Reading a nanobody interface with an NlpC/P60 domain

The surface this binder covers is a patch of several loops, one of them rich in glycine, next to a short helix and the edge of a strand. It belongs to an NlpC/P60 domain-containing protein, and the binder is a 118-residue nanobody (VHH).

Target sequence: MSWNKQVAISYLRTHALGRSHSECARFTRLAILAGGVDIGSPNSHYAKDYGANLIRAGFSEVPPGSMLLPGDVAVIQPYPGGNGIGHMTMYDGMTWISDFVQSGMYPGPGYRRLHPSFKIYRMN

Starting nanobody: QVQLVESGGGLVQPGGSLRLSCAASGFTFSSYYMNWYRQVPGQGLEWVTSIKIDGSTKYADSVKGRFTVSRDNPKSTVSLQMNSLKPEDTGVYYCMARGLGNPEDDHWGQGTQVTVSS

Computed backbone of the complex, before any changes:
């Protein structure tokens, strides 16, 4: 496997926008592709549905509470009253990056207050 | 600046009614989905109801048939009529405005206390 998480992280660092443009899944997918892995996209194109794509591509789910490592990908479920899309983002060792540089794993106030479920995915 | 201010909370006996109001300013109210959430003592935030831009509504099972949400776009307000109140409805009720698609585009009020007690 030619996975290169540093290239994926660099892709996000150089392409991240000044604020969200609702493209978290596309940016994260393209970063992973830059790192050498094509995860494709689910039929819905929704971030919430990418877990299966990551698994098929060779990522594994990281147990809850594990220490985060650079290149880890979070897939976050939508919260009640939200838009139903969810969120996808990558850890760079210090912060989370999707289509923008995030202040934490949860990308906005609704996510931070409602704490919807999430899974972390990693490829060795 | 964006502001959401809830009002109408108070102390009410079981079986009583309250009407909450949320006044919005600083953004284009008619372009936002509006939500009510409540913070129940000792628990996390619970979604109560949503009203979409087109006026369609959704309710949590625990409040269906008892609560009615409405919006008045010219006045930039959303209201929550709460009937047949129960002690388990006690909590801090928050108004929340959600934009389309952008997770950073959410606004929350400061909350209003509802206490249902004998």
């Amino acid at each position: 496997m030619s996975w290169n998480k540093q290239v994926a992280i660099s892709y996000l660092r150089t392409h991240a926008l000044g604020r969200s443009h609702s493209e978290c899944a596309r940016f994260t997918r393209l970063a992973i592709l830059a790192g050498g892995v094509d995860i494709g996209s689910p039929n819905s194109h929704y971030a919430k549905d990418y877990g299966a794509n990551l698994i098929r591509a060779g990522f594994s789910e990281v147990p809850p509470g594990s220490m985060l490592l650079p290149g880890d990908v979070a897939v976050i479920q939508p919260y009640p009253g939200g838009n139903g899309i969810g969120h996808m983002t990558m850890y760079d060792g210090m912060t989370w990056i999707s289509d923008f540089v995030q202040s934490g794993m949860y990308p906005g106030p609704g996510y931070r207050r409602l704490h919807p479920s999430f899974k972390i995915y990693r490829m060795n | 600046q964006v502001q959401l201010v809830e009002s109408g909370g108070g102390l009410v006996q079981p079986g009583g009614s309250l009407r909450l109001s949320c006044a919005a300013s600083g953004f284009t109210f008619s372009s936002y989905y509006m939500n009510w959430y409540r913070q129940v003592p000792g628990q996390g935030l619970e979604w109560v109801t949503s009203i979409k831009i087109d006026g369609s509504t959704k309710y949590a099972d625990s409040v269906k048939g008892r609560f009615t949400v409405s919006r008045d776009n010219p006045k930039s307000t959303v209201s929550l009529q709460m009937n047949s109140l129960k002690p388990e409805d006690t909590g801090v009720y928050y108004c929340m405005a959600r934009g389309l698609g952008n997770p950073e585009d959410d606004h929350w009020g400061q909350g209003t206390q509802v206490t249902v007690s004998s």

All structures and outcomes here are computational predictions, not experimental measurements. Residues are numbered sequentially along each chain, without a standard antibody scheme. Each round makes one or more swaps in the incumbent, the best design so far, and compares the result with it.

Round 1. Q: What does Asn102Gln + Glu104Val do in the binder's CDR3 loop? A: The calculation strongly disfavors it. In the incumbent, Asn102 rests against the target's Ser20, and Glu104 against the target's Phe100. One swap lengthens an amide, and the other replaces an acid with a branched hydrocarbon. Valine might seem a natural neighbor for an aromatic ring, but the variant has no reliable docked arrangement, and neither swap can be singled out.

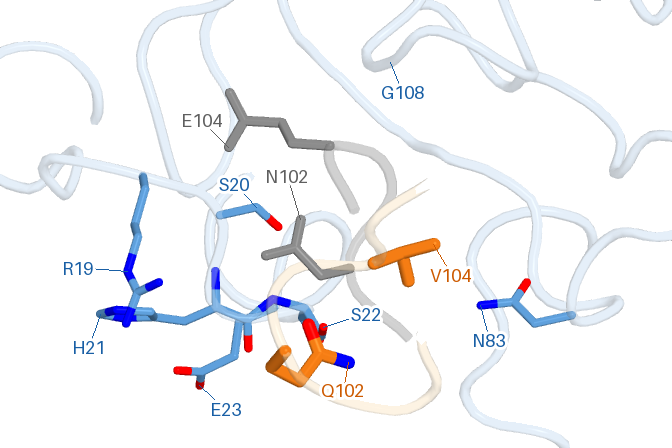
Asn102Gln + Glu104Val is overlaid on the incumbent's pose near the target's Ser20, Ser22 and Asn83, with old side chains gray, new ones orange and target residues blue. Each close-up shows one of several predicted models, with close polar atoms joined by dashes; the text goes by what most predictions agree on, which may be fewer bonds.

Round 2. Q: How does Pro103Tyr, in the middle of CDR3, fare? A: It is predicted to bind far worse. The proline sits against the target's Ser20, Pro107 and Tyr111. Tyrosine keeps the last two, reaches the target's His87 and Phe100, and hydrogen bonds to His87 and the Gly86 backbone. Meanwhile the binder's Met96, Glu104 and Asp106 lose their packing with the target's Tyr79, Phe100 and Pro109, respectively. The large ring seems to gain its contacts by displacing the rest of the loop.

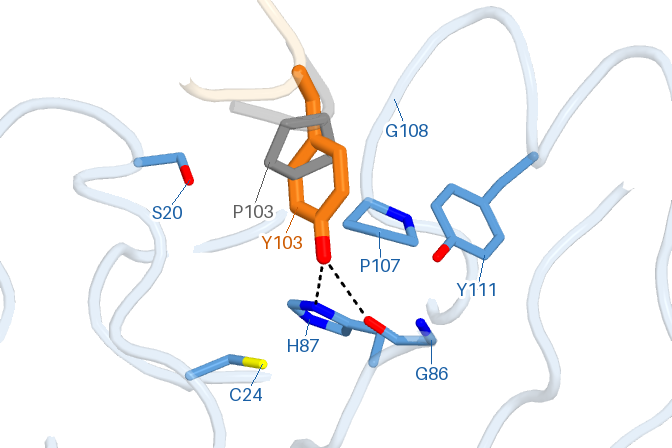
Pro103Tyr is shown with the target's Gly86, His87, Pro107 and Tyr111.

Round 3. Q: And Pro103Gly, at the same position? A: This is also heavily disfavored, and the model cannot place the binder with confidence. Glycine removes the carbon ring that lay against the target's Pro107 and Tyr111, and it frees a backbone that proline restrained. Either loss could matter.

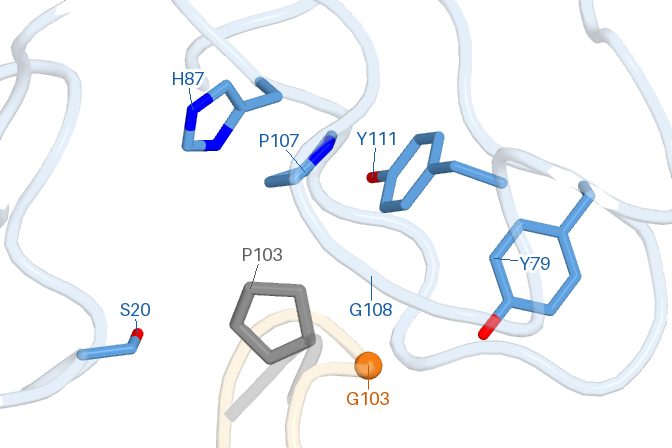
Pro103Gly appears beside the target's Ser20, Pro107 and Tyr111.

Round 4. Q: What follows from Arg98Ser, near the start of CDR3? A: Predicted binding is much worse. The arginine hydrogen bonds to the backbone of the target's Gly81 and Gly82 and lies along Gly82 and Asn83. Glycines leave their backbone exposed, which suits a long hydrogen-bond donor. Serine, apparently too short, only grazes this loop, and the binder's Asp106 also loses its bond to the target's Gly110 backbone.

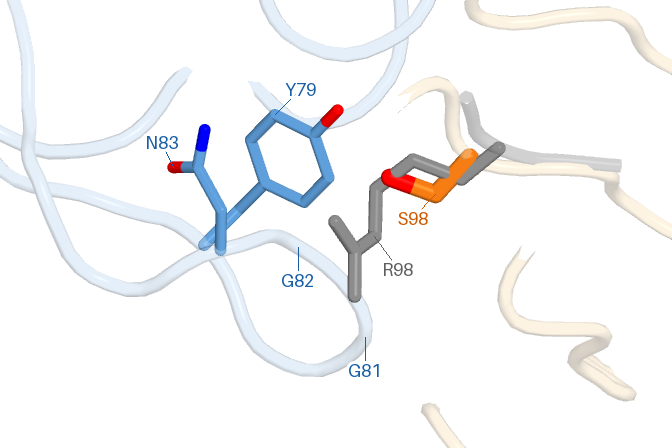
Arg98Ser is drawn with the target's Tyr79, Gly81, Gly82 and Asn83.

Round 5. Q: Where does Gly101Ala + Glu104Asp leave CDR3? A: The pair is disfavored by a wide margin. At binder position 101, the backbone hydrogen bond moves from the target's Ser22 to its Asn83. The shorter acid at 104 gives up the target's Phe100 and makes only glancing contacts, while the binder's Met96 parts from the target's Tyr79. The loop appears to shift, though either swap could be responsible.

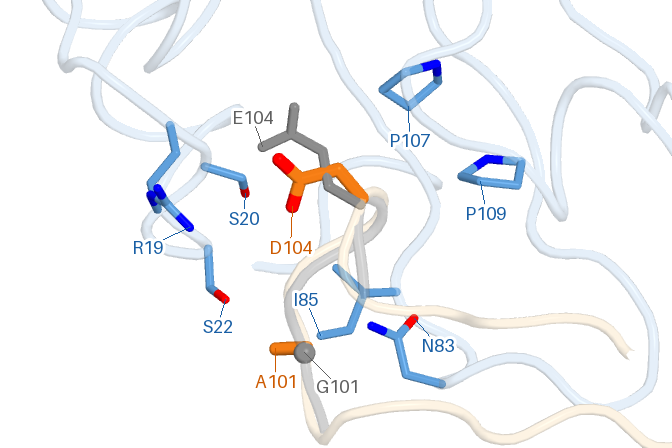
Gly101Ala + Glu104Asp is shown among the target's Ser20, Ser22, Asn83, Pro107 and Pro109.

Round 6. Q: What is the effect of Asp106Leu, toward the end of CDR3? A: The variant is expected to bind far worse. The aspartate hydrogen bonds to the target's Tyr79 and to the backbone of Gly110, at the start of the helix, and it touches Pro109. Helix starts expose backbone NH groups that welcome an acid. Leucine has a similar shape but cannot accept those bonds, which may explain why no dependable complex emerges.

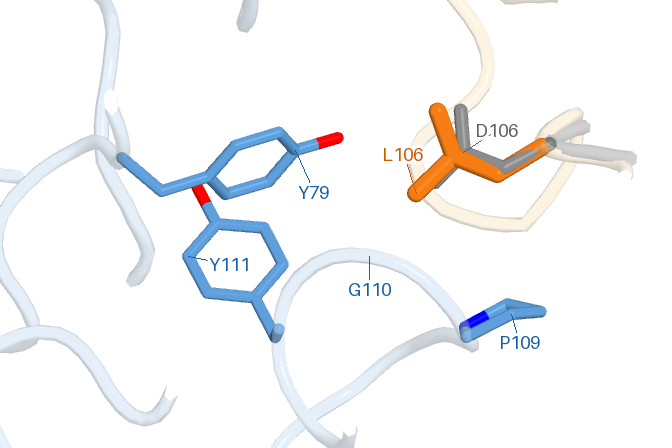
Asp106Leu is overlaid on the incumbent's pose by the target's Tyr79, Pro109 and Gly110.

Round 7. Q: How does Asn35Asp + Asp106Glu, spanning CDR1 and CDR3, compare? A: The calculation disfavors it. Glutamate at 106 preserves the aspartate's contacts and adds packing against the target's Tyr79. At 35, asparagine hydrogen bonds to the target's Gly81 backbone, whereas aspartate, which lacks the amide donor, only brushes that residue. The binder's Arg98 also loses its bond to the target's Gly82 and its contact with Asn83. The damage thus appears around the glycine-rich loop, although the swaps are not tested separately.

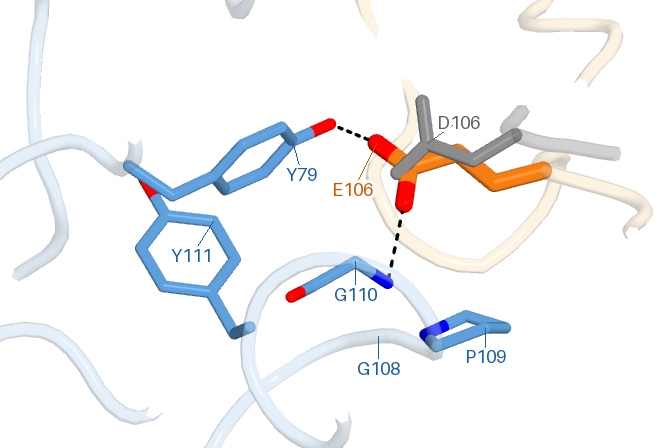
Asp106Glu is shown with the target's Tyr79, Pro109 and Gly110.

Round 8. Q: What about Asn35Asp + Gly101Ser? A: This combination is predicted to bind much worse, and its position on the target is uncertain. It again removes the amide facing the target's Gly81, and it adds a side chain where the binder's backbone bonds to the target's Ser22. The cost cannot be divided between the two.

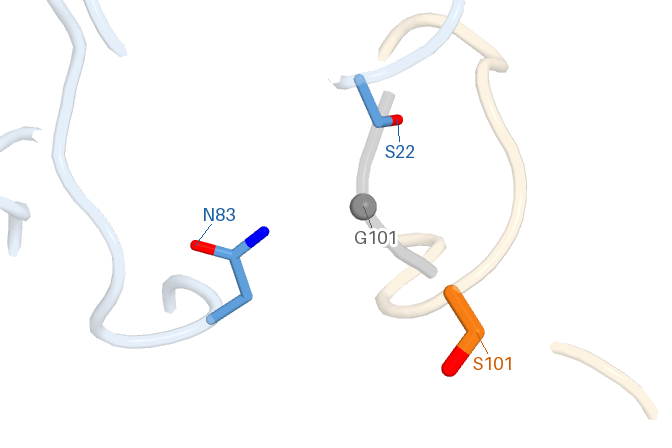
Gly101Ser is overlaid on the incumbent's pose next to the target's Ser22 and Asn83.

Round 9. Q: How does Asn35Leu perform by itself in CDR1? A: It is strongly disfavored, with no trustworthy docking. Leucine is roughly the size of asparagine but cannot hydrogen bond to the target's Gly81 backbone. Since this swap stands alone, it shows that position 35 is sensitive, plausibly because a nonpolar group is a poor neighbor for exposed backbone.

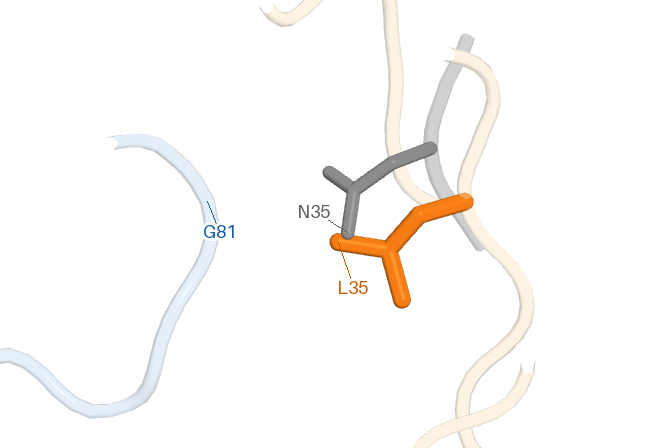
Asn35Leu is drawn facing the target's Gly81.

Round 10. Q: What comes of Leu100Pro in CDR3? A: It is predicted to bind better and becomes the incumbent. Neither leucine nor proline at this binder position makes steady contact with the target, but the neighbors rearrange. The backbone bond of the binder's Gly101 moves from the target's Ser22 to Asn83, and the binder's Asn102 gains a backbone bond to the target's Ser20 and packing against Ser22. In exchange, the binder's Met96 leaves the target's Tyr79, and Arg98 loses its bond to the target's Gly81. Proline restricts backbone rotation, so the benefit probably comes from the shape of the loop.

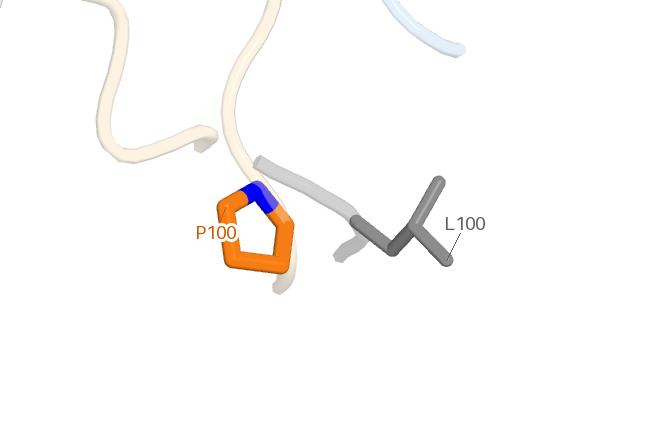
Leu100Pro is shown with no target residue close enough to be drawn.

Round 11. Q: With Pro100 in the binder, what does Ser50Phe + Asp105Ile do across CDR2 and CDR3? A: The calculation strongly disfavors the pair. The binder's Ser50 only skims the target's Gly81, and its Asp105 only skims the target's Pro109. Larger hydrophobic groups could in principle fill such gaps, yet no convincing complex forms. The slight original contacts do not explain a loss this large.

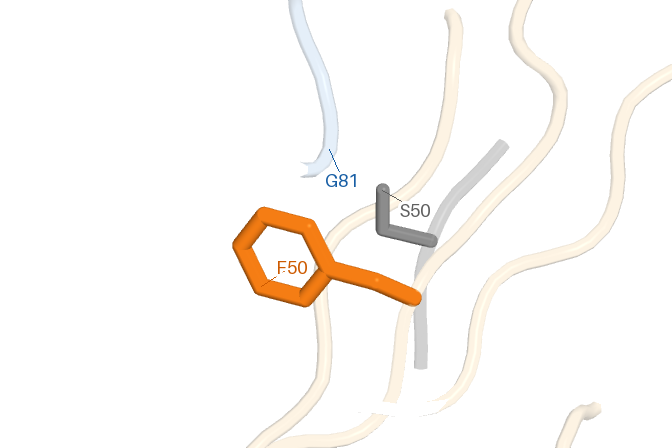
Ser50Phe appears beside the target's Gly81.

Round 12. Q: How does Asp106Pro fare in CDR3? A: Binding is predicted to be far worse, and the binder finds no well-defined placement. In this incumbent, the aspartate hydrogen bonds to the target's Tyr79. Proline, like leucine earlier, has no side-chain acceptor, and it may also bend the loop unfavorably.

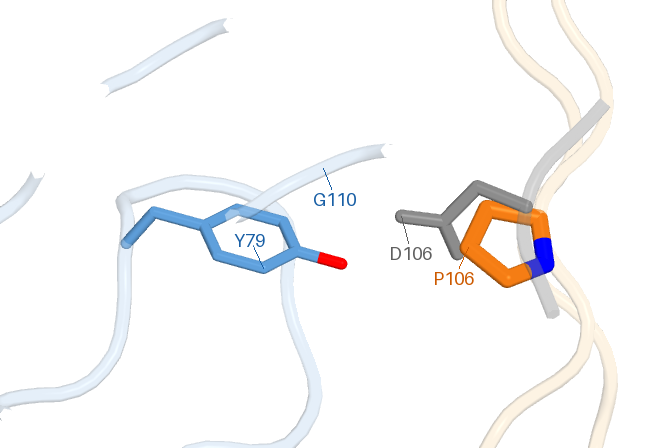
Asp106Pro is overlaid on the incumbent's pose near the target's Tyr79 and Gly110.

Round 13. Q: What does Pro103Tyr do in the loop that now carries Pro100? A: Once again it is heavily disfavored. The binder's Pro103 now nestles among the target's Phe100, Pro107, Gly108 and Tyr111. Tyrosine keeps all but Gly108 and hydrogen bonds to the target's His87, but the contacts that the binder's Gly101 and Asn102 gained in round 10 disappear. In both settings, the large ring seems to cost its neighbors more than it contributes.

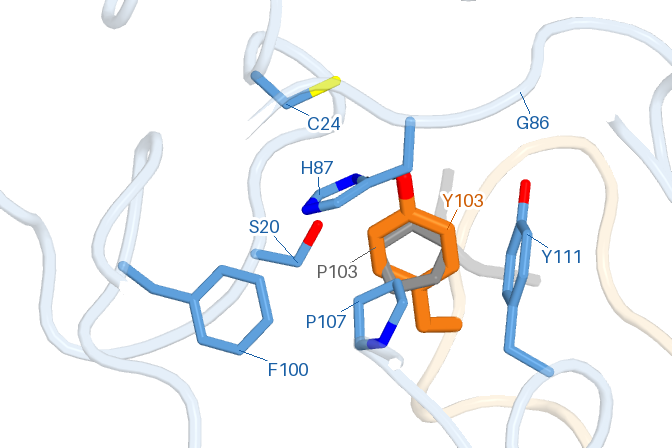
Pro103Tyr is shown with the target's His87, Phe100, Pro107 and Tyr111.

Round 14. Q: And Ser50Gln + Pro103Val, in CDR2 and CDR3? A: The calculation finds it about level with the incumbent, which stays. Glutamine reaches far enough to hydrogen bond to the target's Gly81 backbone, and valine remains against the target's Phe100, Pro107 and Tyr111. The binder's Trp47, Met96 and Arg98 regain contacts with the target's Tyr79 to Gly81 stretch, while the round 10 gains at Gly101 and Asn102 are lost. A compact nonpolar group at 103 looks tolerable, though one swap could be offsetting the other.

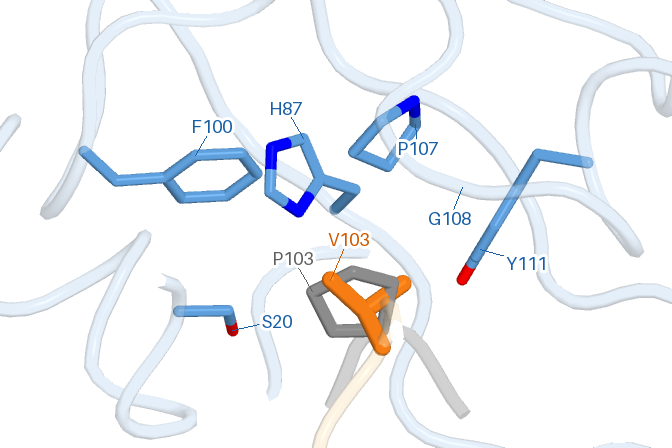
Pro103Val is drawn among the target's Phe100, Pro107, Gly108 and Tyr111.

Round 15. Q: What results from Arg98Gln + Asn102Gln in CDR3? A: The design is expected to bind much worse. Glutamine at 98 trades the arginine's bond to the target's Gly82 for bonds to Tyr79 and the Asn83 backbone, and it drops the positive charge. The binder's Asn102 bonds to the target's Ser20, Ser22 and Gly86 and touches Ile85, but its replacement makes only faint contacts. The binder's Pro103 also slips away from the target's Phe100 and Gly108. Either swap could account for the decline.

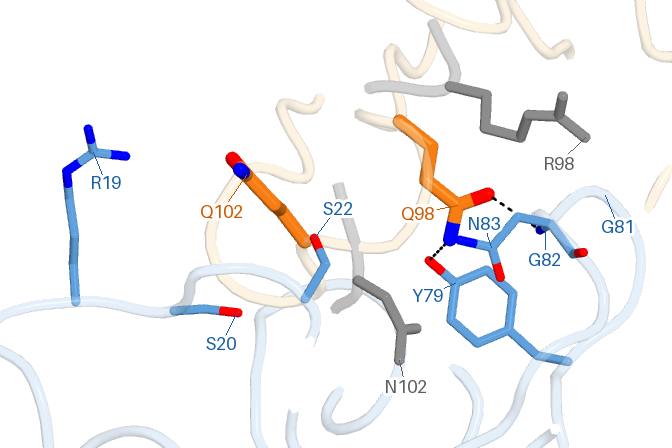
Arg98Gln + Asn102Gln is shown with the target's Ser20, Ser22, Tyr79, Gly82 and Asn83.

Round 16. Q: How does Asn102Glu + Glu104Thr compare in the same loop? A: The calculation favors it, and both swaps are carried forward. In the outgoing incumbent, the binder's Glu104 hydrogen bonds to the target's Tyr79 and Asn83 and lies against Gly82. Glu102 now takes over that site while keeping a backbone bond to the target's Ser22, and Thr104 settles against the target's Phe100. The binder's Met96 and Arg98 recover their contacts with the target's Tyr79 and Gly81, respectively. The binder's Asp106 gains the target's Pro109 but loses its bond to Tyr79, and Pro103 gives up the target's Phe100 and Gly108. The acid may reach its site more comfortably from 102, but the credit belongs to the pair.

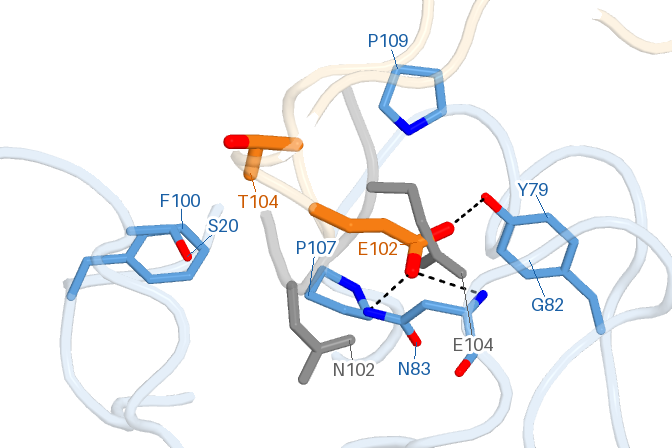
Asn102Glu + Glu104Thr is shown with the target's Tyr79, Gly82, Asn83 and Phe100.

Round 17. Q: What does Gly101Tyr + Asp106Pro do to this CDR3? A: It is predicted to bind far worse, with no reliable bound arrangement. A bulky ring replaces a glycine that lightly touches the target's Ser22, and proline removes the acid bonded to the target's Gly110 backbone. Asp106Pro was damaging alone in round 12, so this says little about the tyrosine.

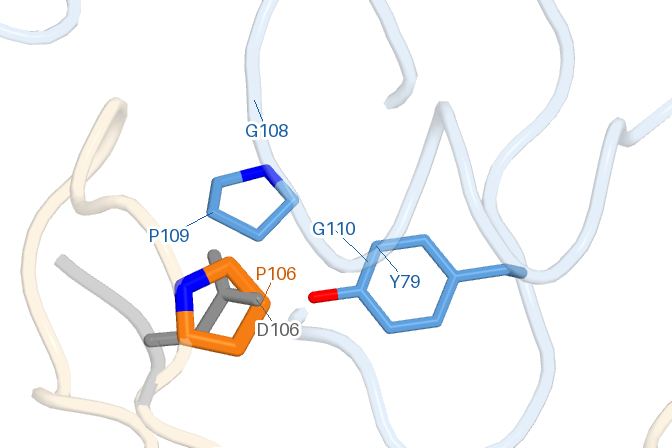
Asp106Pro is overlaid on the incumbent's pose beside the target's Tyr79, Pro109 and Gly110.

The best design overall is the one from round 16, carrying Leu100Pro + Asn102Glu + Glu104Thr. It is predicted to bind far better than the starting nanobody, and its interface is modelled with confidence.

Final nanobody: QVQLVESGGGLVQPGGSLRLSCAASGFTFSSYYMNWYRQVPGQGLEWVTSIKIDGSTKYADSVKGRFTVSRDNPKSTVSLQMNSLKPEDTGVYYCMARGPGEPTDDHWGQGTQVTVSS

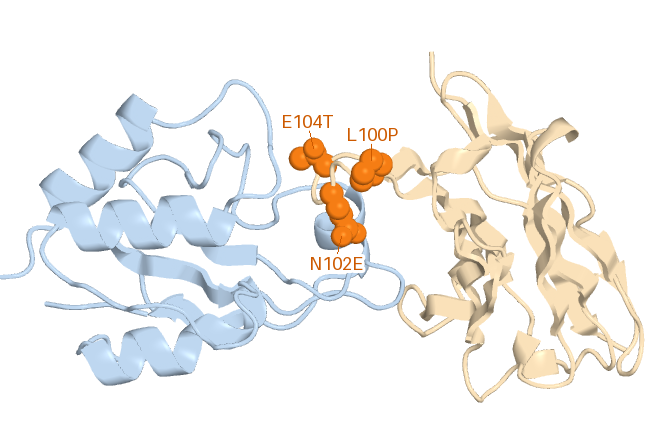
The final complex is shown with the target pale blue, the binder pale orange and the side chains that differ from the start as orange spheres.

What, then, does this target want? Along its loop from Tyr79 to Asn83, the predictions favor polar partners: the binder's long donor Arg98, the acid Glu102, and the small amide Asn35 beside the target's Gly81. At the start of the target's helix, they favor an acid at binder position 106. Against the target's Pro107 and Tyr111, they favor a compact nonpolar residue at 103, with the binder's Thr104 next to it against the target's Phe100. Proline at binder position 100 appears to help by shaping CDR3.

Hydrophobic packing completes the modelled interface. The binder's Tyr37, Leu45 and Trp108 cover the target's Arg113 and Leu114, while Trp47 meets the target's Pro80 and Met96 meets its Tyr79. None of these binder residues is swapped, so their importance is inferred from contacts alone.

The predictions argue against serine at binder position 98, leucine at 35, leucine or proline at 106, and tyrosine or glycine at 103. Keeping the binder's Gly101 is the cautious choice, although its replacements are tested only in pairs. Above all, they favor a CDR3 that fits as a whole over a side chain that gains contacts at its neighbors' expense.